# Side-chain preferences of a minibinder against uroporphyrin-III C-methyltransferase

A loop tryptophan, met by aromatic side chains from two binder helices, distinguished this site on bacterial uroporphyrin-III C-methyltransferase. All structures and binding outcomes described here came from computation, and none was measured.

Target sequence: MLKLDRIYAKPPQAGFRVLVDRLWPRGISKVAANLDLWAKDVAPTPALRQWFNHEPDKFTAFTQKYRAELDTNPAASDFVKTVAAQSQPVILLYGAKDEVHNHAQVLKEWLTEALNEQK

Starting minibinder, 94 residues: NEDEEPGESPENAAFFREFAEFTADEVLDMYRNEPEELREYLRDFVRVNGLTPADVRLLKRLIARAVRARGAADAEELLRMIGEVLDRAVEELQ

The predicted pose of the binder on its target:
């Protein structure tokens, strides 16, 4: 279904591999990433990412702000359709070192809700 | 394709086009706020992907197009710095 992984994790998880960061991750070649999709337009806006600055104390507020972005972002609506069309596991890939307080966690929850509502 | 060299893959050119278009906003932000981090980011991209001089020529054109489309006043200064970093990084690989 939906899974999360760091882009740096080894071994790479098999499935429909989607990078959900706005910037290409440091230290990772195109070949090593082995992506099916780079969905940069569903990542937090640059302003929101900079405001959050990986600060765990801000994560609750960040979650609310990022969900608000996703709720009104046409690219996020299109992304729901893309994910819904996949027959294999969808692997949401992110670069952040904090595996708990990151945008990919928020996106996974948001996508799960959107997929249930769409059907 | 006008930008291809013998031995190059069309998939690599598509990747560079995607990279350039997707990163233009972040590159402008990094330039304004963390220009030394931007230099290292670009150097890293060249190294990890093993870019050739032909790849760098293509990437510079694609980044220039994407950055200029933003209409930023500092676009030309940024593009000059980007070109210098990319050229130096590929020379170091040779």
């Amino acid at each position: 279904m939906l899974k999360l992984d760091r882009i740096y994790a080894k071994p790479p998880q098999a499935g429909f591999r989607v990078l959900v960061d706005r910037l290409w991750p440091r230290g990772i070649s195109k070949v090593a990433a082995n992506l099916d999709l780079w969905a940069k337009d569903v990542a937090p806006t640059p302003a929101l990412r900079q405001w959050f600055n990986h600060e765990p104390d801000k994560f609750t507020a960040f979650t609310q702000k990022y969900r608000a972005e996703l709720d009104t972002n046409p690219a996020a609506s299109d992304f729901v359709k893309t994910v819904a069309a996949q027959s294999q596991p969808v692997i949401l890939l992110y670069g952040a070192k904090d595996e708990v307080h990151n945008h990919a966690q928020v996106l996974k929850e948001w996508l799960t809700e959107a997929l249930n509502e769409q059907k | 394709n006008e930008d291809e060299e013998p031995g190059e893959s069309p998939e690599n050119a598509a990747f560079f086009r995607e990279f350039a278009e997707f990163t233009a906003d972040e590159v402008l932000d990094m330039y304004r706020n963390e220009p030394e981090e931007l230099r290292e980011y670009l150097r890293d991209f060249v190294r990890v992907n093993g870019l050739t001089p032909a790849d760098v020529r293509l990437l510079k054109r694609l980044i220039a197009r994407a950055v200029r489309a933003r209409g930023a006043a500092d676009a030309e200064e940024l593009l000059r710095m980007i070109g210098e970093v990319l050229d130096r990084a590929v020379e170091e690989l040779q």

Each variant was compared with the parent sequence, meaning the best design up to that point. All edits were to the binder.

## The target loop and the face of helix 1

The first variant paired Glu21→Leu, at a position without lasting target contact, with Val48→Leu, where valine lay against target Gly27 and Ile28. Predicted binding was essentially unchanged, and the parent sequence was kept. Leu48 also reached target Ser29, but binder Asp44 lost its loop contacts, perhaps offsetting any gain.

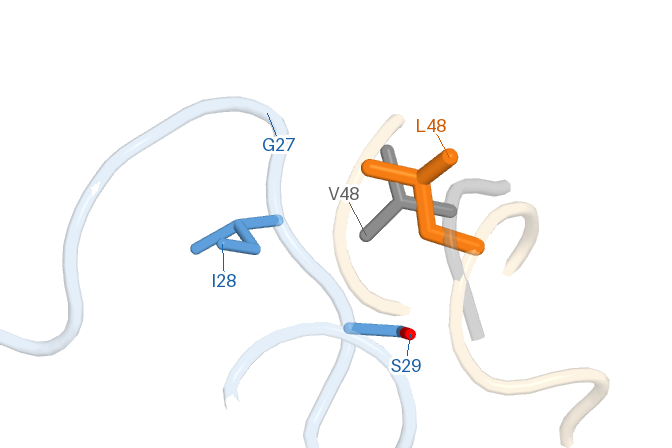
Val48→Leu beside target Gly27, Ile28 and Ser29, with the old side chain gray, the new one orange and target residues blue. Here and below, any dashes link polar atoms that lie close in one sampled model; the description keeps to bonds found in a majority of the models.

Glu11→Asp shortened a residue that grazed target Lys30, while Leu78→Ala trimmed one outside the interface. The variant ranked about level and was not retained. Asp11 remained just as marginal a contact.

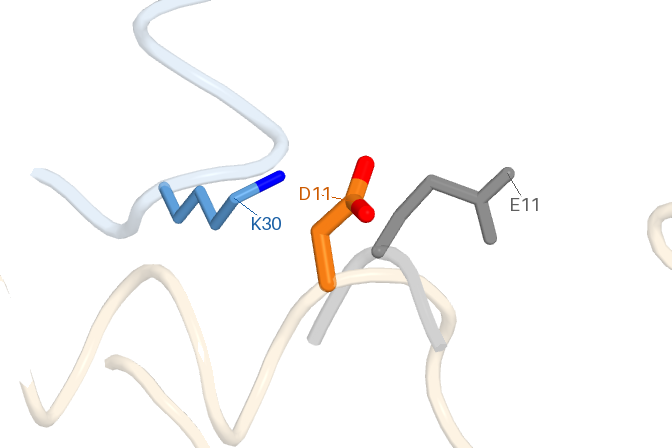
Glu11→Asp near target Lys30.

Phe22→Ile replaced a ring resting on target Trp38 and Lys40, and Glu26→Gly removed a side chain touching target Arg22 and Leu23. Predicted binding was reduced. Ile22 took over that packing but lacked the backbone hydrogen bond to Lys40, and Gly26 made no lasting contact; either loss could have mattered.

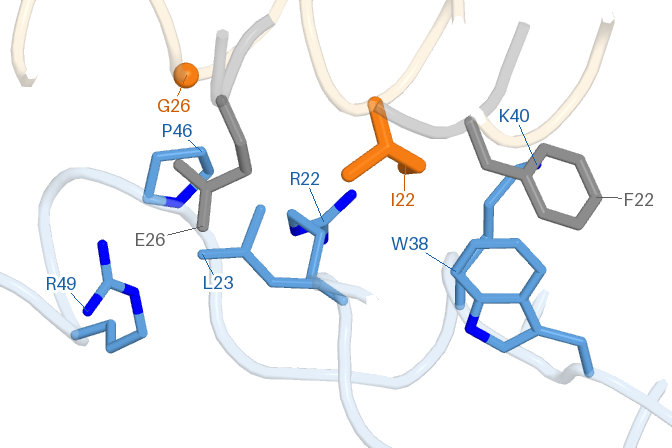
Phe22→Ile and Glu26→Gly with target Arg22, Leu23, Trp38 and Lys40.

Phe15→Ile altered a contact with target Trp24 and Lys30, and Glu37→Lys altered a salt bridge to target Arg26. The variant ranked far lower. No reliable pose emerged, so repulsion between the new lysine and Arg26 remained a conjecture.

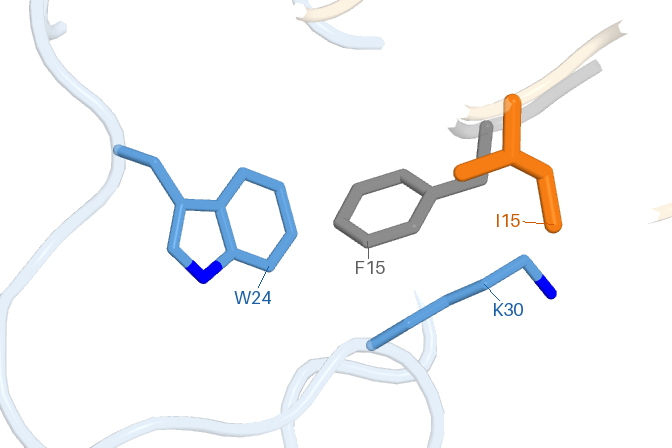
Phe15→Ile, superimposed on the parent's pose, with target Trp24 and Lys30.

Phe19→Met, at a contact with target Trp24 and Trp38, accompanied Val48→Ile beside target Gly27 and Ile28. The predicted effect was strongly negative. Both residues kept their partners and Ile48 added target Ser29, although binder Glu18 left Trp38. These contacts did not explain so large a drop.

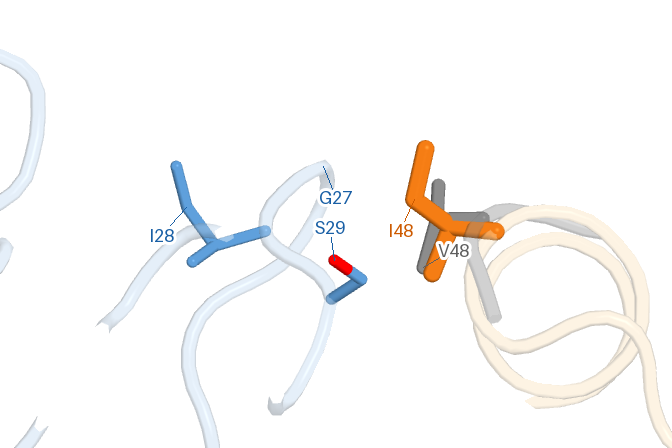
Val48→Ile with target Gly27, Ile28 and Ser29.

## The target's helical edge and the loop around Arg26

Asp29→Trp enlarged a residue that only brushed target Gln50, and Glu40→Gly removed a side chain with no consistent partner. Predicted binding was greatly improved, and this variant became the parent sequence. Trp29 lay against target Gln50 and Asn53, Gly40 skimmed target Arg26, and binder Glu11 gained a salt bridge to target Lys30. The broad indole plausibly covered surface beyond aspartate's reach, though neither edit was tested alone.

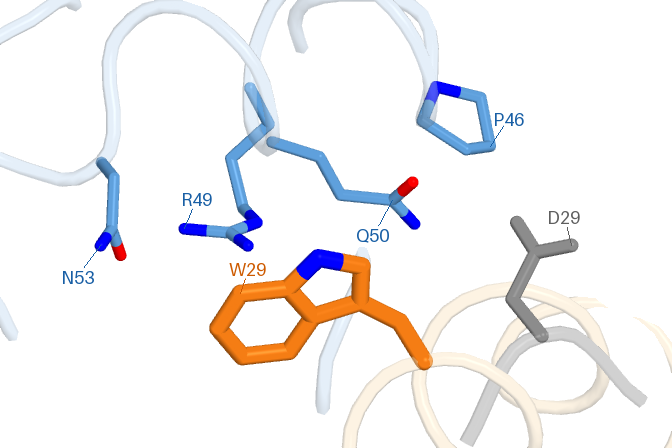
Asp29→Trp with target Pro46, Arg49, Gln50 and Asn53.

Trp29→Leu exchanged that indole, together with Val48→Phe, where valine now touched target Gly27 and Ser29. The pair ranked much lower. Leu29 met target Pro46 instead of Gln50 and Asn53, and Phe48 retained only Gly27, suggesting a poorer fit at both sites.

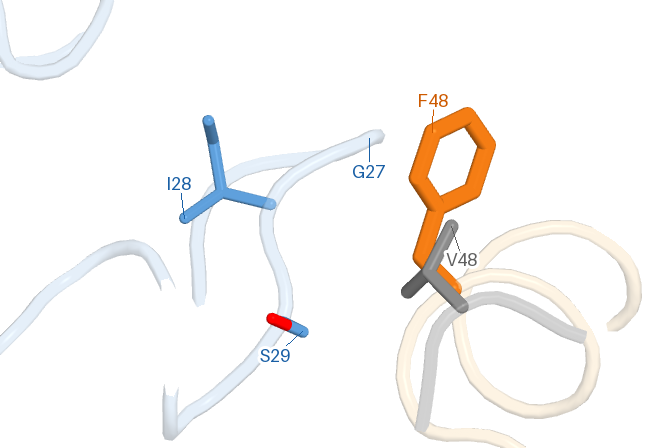
Val48→Phe with target Gly27, Ile28 and Ser29.

Gly40→Tyr, at the fringe of target Arg26, came with Tyr41→His. Tyr41 had nestled among target Leu23, Trp24 and Arg26 and hydrogen-bonded to the Trp24 backbone. Predicted binding was sharply reduced. Tyr40 leaned on Arg26, but His41 lost both that residue and the hydrogen bond, probably because its ring was too short.

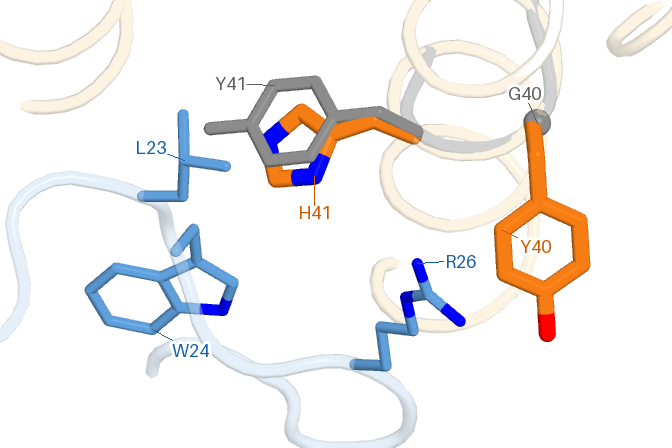
Tyr41→His and Gly40→Tyr with target Leu23, Trp24 and Arg26, the old binder superimposed on the new pose.

Tyr41→Met changed the same tyrosine, alongside Glu18→Asp, where glutamate touched target Trp38 and formed a salt bridge with target Lys40. The predicted effect was large and negative. Asp18 preserved those interactions, whereas Met41 hardly reached the loop. With the histidine variant, this pointed to a need for tyrosine's ring and hydroxyl.

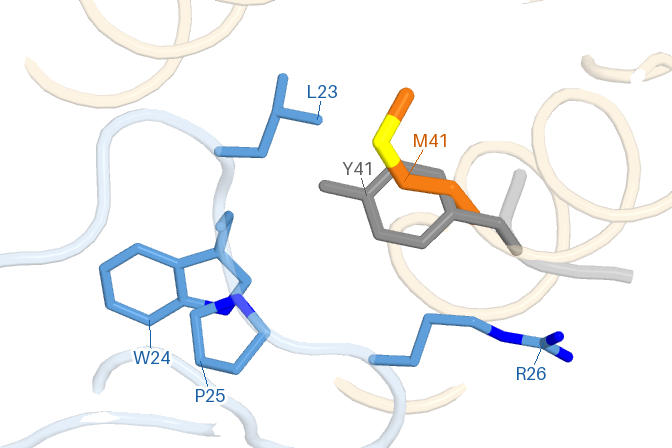
Tyr41→Met with target Leu23, Trp24, Pro25 and Arg26.

## Around target Trp38, Lys40 and the arginines

Glu18→Met and Asp44→Glu changed the salt-bridge partners of target Lys40 and Arg26, respectively. The variant ranked lower. Met18 kept only target Trp38, and Glu44 touched Arg26 without bridging to it, suggesting that the placement of a charge mattered as well as its sign.

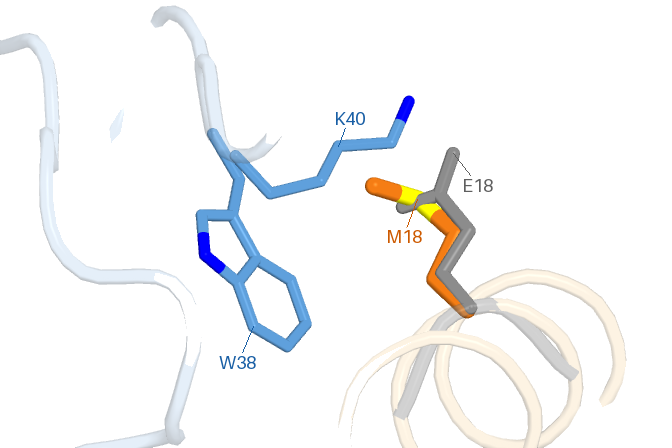
Glu18→Met with target Trp38 and Lys40.

Phe22→Ser replaced a ring now lying on target Lys40 and Asp41, while Val27→Phe enlarged a residue without lasting target contact. Predicted binding was improved, and both edits entered the parent sequence. Ser22 hydrogen-bonded to the backbone of target Arg22 and fitted against target Trp38 and Lys40. Phe27 found no partner, making serine the likelier contributor, although an indirect effect remained possible.

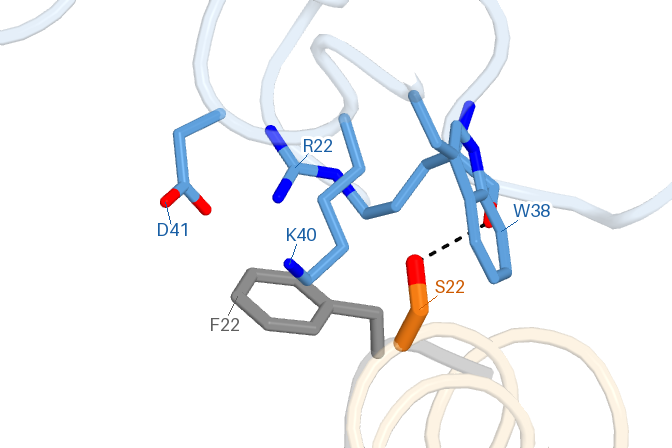
Phe22→Ser with target Arg22, Trp38, Lys40 and Asp41.

Asp44→Gly and Phe45→Ile altered neighbors that engaged target Arg26 and Trp24, respectively. The predicted effect was strongly negative. Gly44 lost the salt bridge and Ile45 scarcely met the tryptophan, which presumably loosened helix 2 from the loop.

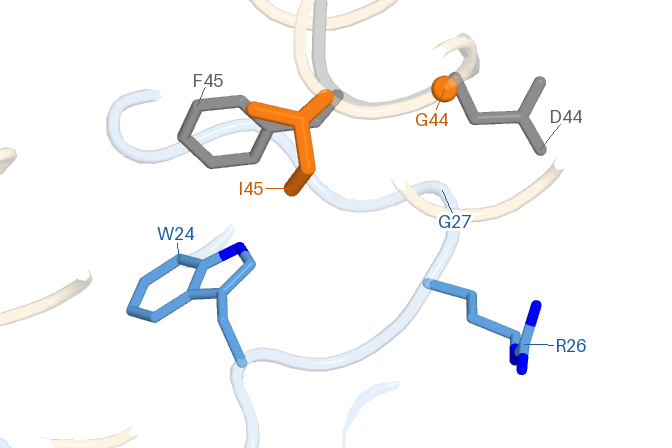
Asp44→Gly and Phe45→Ile with target Trp24, Arg26 and Gly27.

Glu26→Thr changed a residue that touched target Leu23 and paired with target Arg49, while Trp29→Gln replaced the ring on target Gln50 and Asn53. Predicted binding was reduced. Both new side chains made only glancing contacts, consistent with a need for reach and surface along this edge.

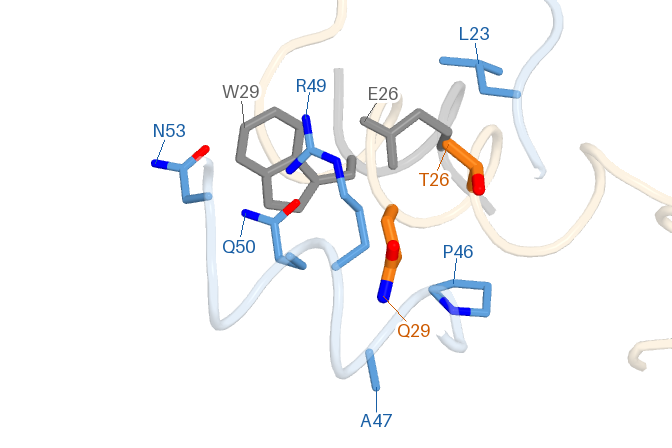
Glu26→Thr and Trp29→Gln with target Leu23, Pro46, Arg49, Gln50 and Asn53.

## Helix 1 against target Leu23 and Trp24

Glu11→Asp, at a position now without steady contact, was combined with Thr23→Gly, where threonine rested on target Leu23. The variant ranked higher and became the parent sequence. Asp11 and Gly23 only brushed the target, but binder Phe27 now reached Leu23 and binder Ser22 settled against target Arg22. Since Glu11→Asp had appeared in a neutral variant, removal of the threonine may have let the helix sit closer.

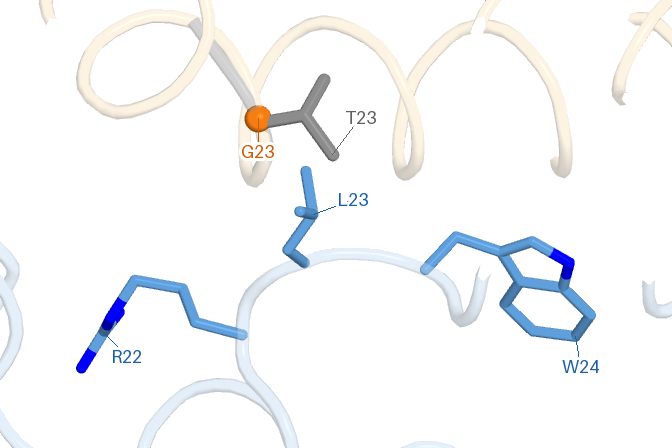
Thr23→Gly with target Arg22, Leu23 and Trp24.

Ser22→Arg replaced the serine bonded to the target backbone, and Trp29→Asp replaced the indole on target Gln50 and Asn53. Predicted binding was greatly reduced. The new arginine lost the hydrogen bond and brought positive charge close to target Lys40. Asp29 formed a salt bridge with target Arg49 but left Asn53, and the new pairing apparently did not compensate.

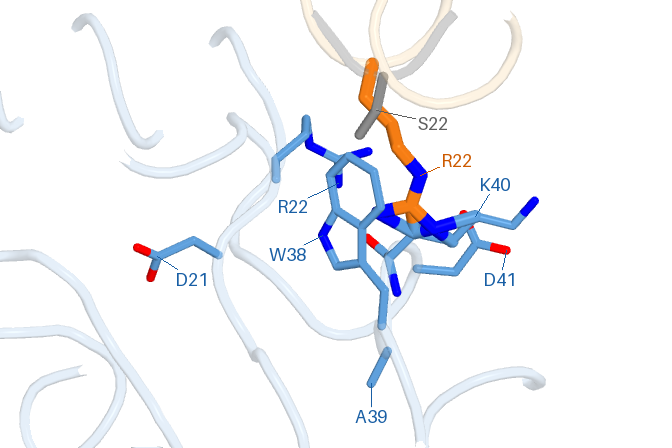
Binder Ser22→Arg with target Arg22, Trp38 and Lys40.

Phe15→Met, facing target Trp24 and Lys30, was paired with Glu18→Gln, facing target Trp38 and Lys40. The predicted effect was negative. The same contacts persisted and offered no explanation, though the lost ring or charge may have counted.

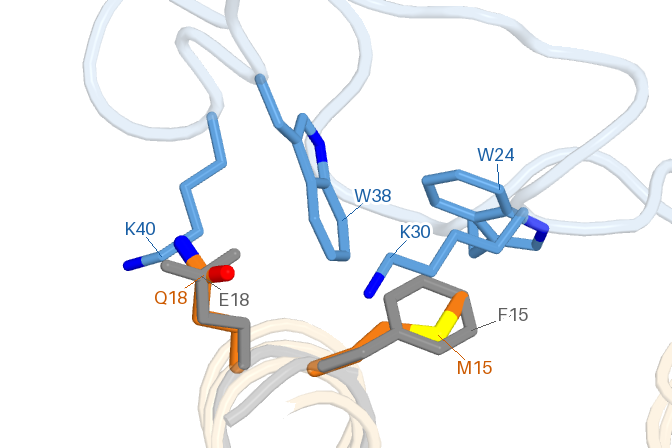
Phe15→Met and Glu18→Gln with target Trp24, Lys30, Trp38 and Lys40.

Phe15→Tyr added a hydroxyl to the same ring, while Ser22→Leu changed the hydrogen-bond partner of target Arg22. This variant ranked lower. Tyr15 gained a hydrogen bond to target Trp24 and contact with target Trp38, but Leu22 lost the backbone bond and binder Phe27 left target Leu23. Those losses may have outweighed the gains.

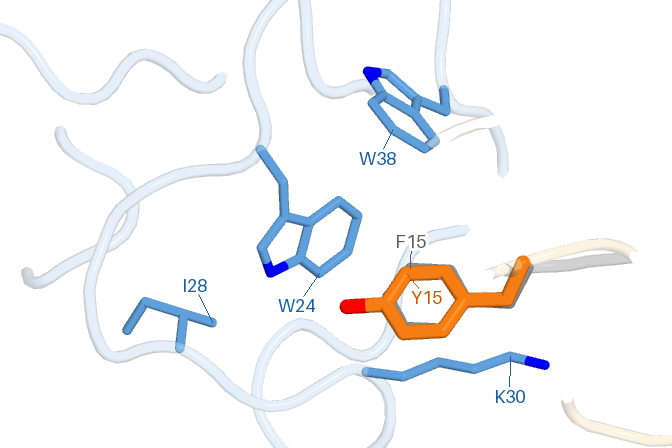
Phe15→Tyr with target Trp24, Ile28, Lys30 and Trp38.

Phe15→Asp put a charge at the contact with target Trp24 and Lys30, and Asp44→Gln neutralized the partner of target Arg26. Predicted binding was reduced. Asp15 formed a salt bridge with Lys30 but left Trp24, while Gln44 lost the bridge to Arg26, seemingly an unfavorable exchange.

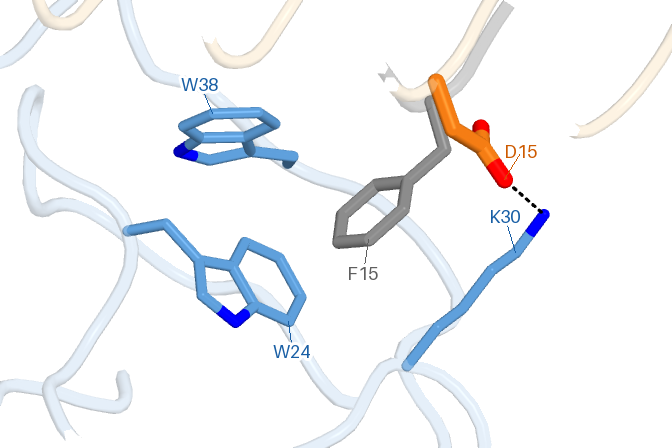
Phe15→Asp with target Trp24, Lys30 and Trp38.

## The interface as a whole

The best design carried Glu11→Asp, Phe22→Ser, Thr23→Gly, Val27→Phe, Asp29→Trp and Glu40→Gly. It ranked far higher than the starting design, with a confidently predicted interface.

Final sequence: NEDEEPGESPDNAAFFREFAESGADEFLWMYRNEPEELRGYLRDFVRVNGLTPADVRLLKRLIARAVRARGAADAEELLRMIGEVLDRAVEELQ

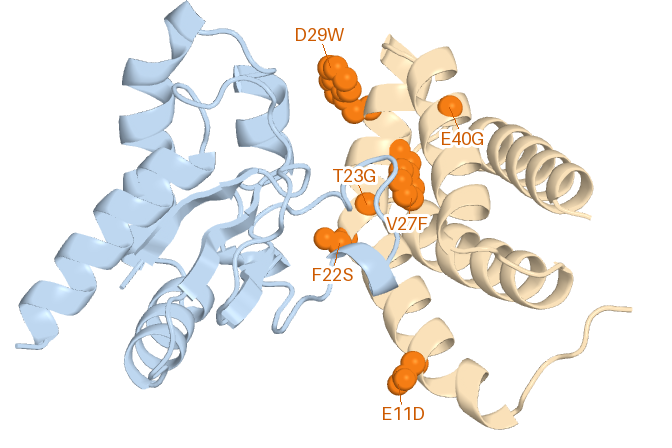
The final complex, with the target pale blue, the binder pale orange and side chains that differ from the start as orange spheres.

The predictions favored aromatic binder residues around target Trp24: Phe15, Phe19, Phe45 and Tyr41, the last also bonding to the loop backbone. They favored acids opposite the target's arginines, with binder Glu37 and Asp44 facing Arg26 and binder Glu26 facing Arg49. Along helix 1, they preferred a small hydrogen-bonding residue at 22, glycine at 23 with phenylalanine at 27 beside target Leu23, and tryptophan at 29 against target Gln50 and Asn53.

Because edits came in pairs, these individual preferences remained inferences. Taken together, the predictions argued against replacing the rings around target Trp24 or shrinking binder Trp29, against changing the length or charge of binder Asp44, and against placing positive charge near target Arg26 or Lys40.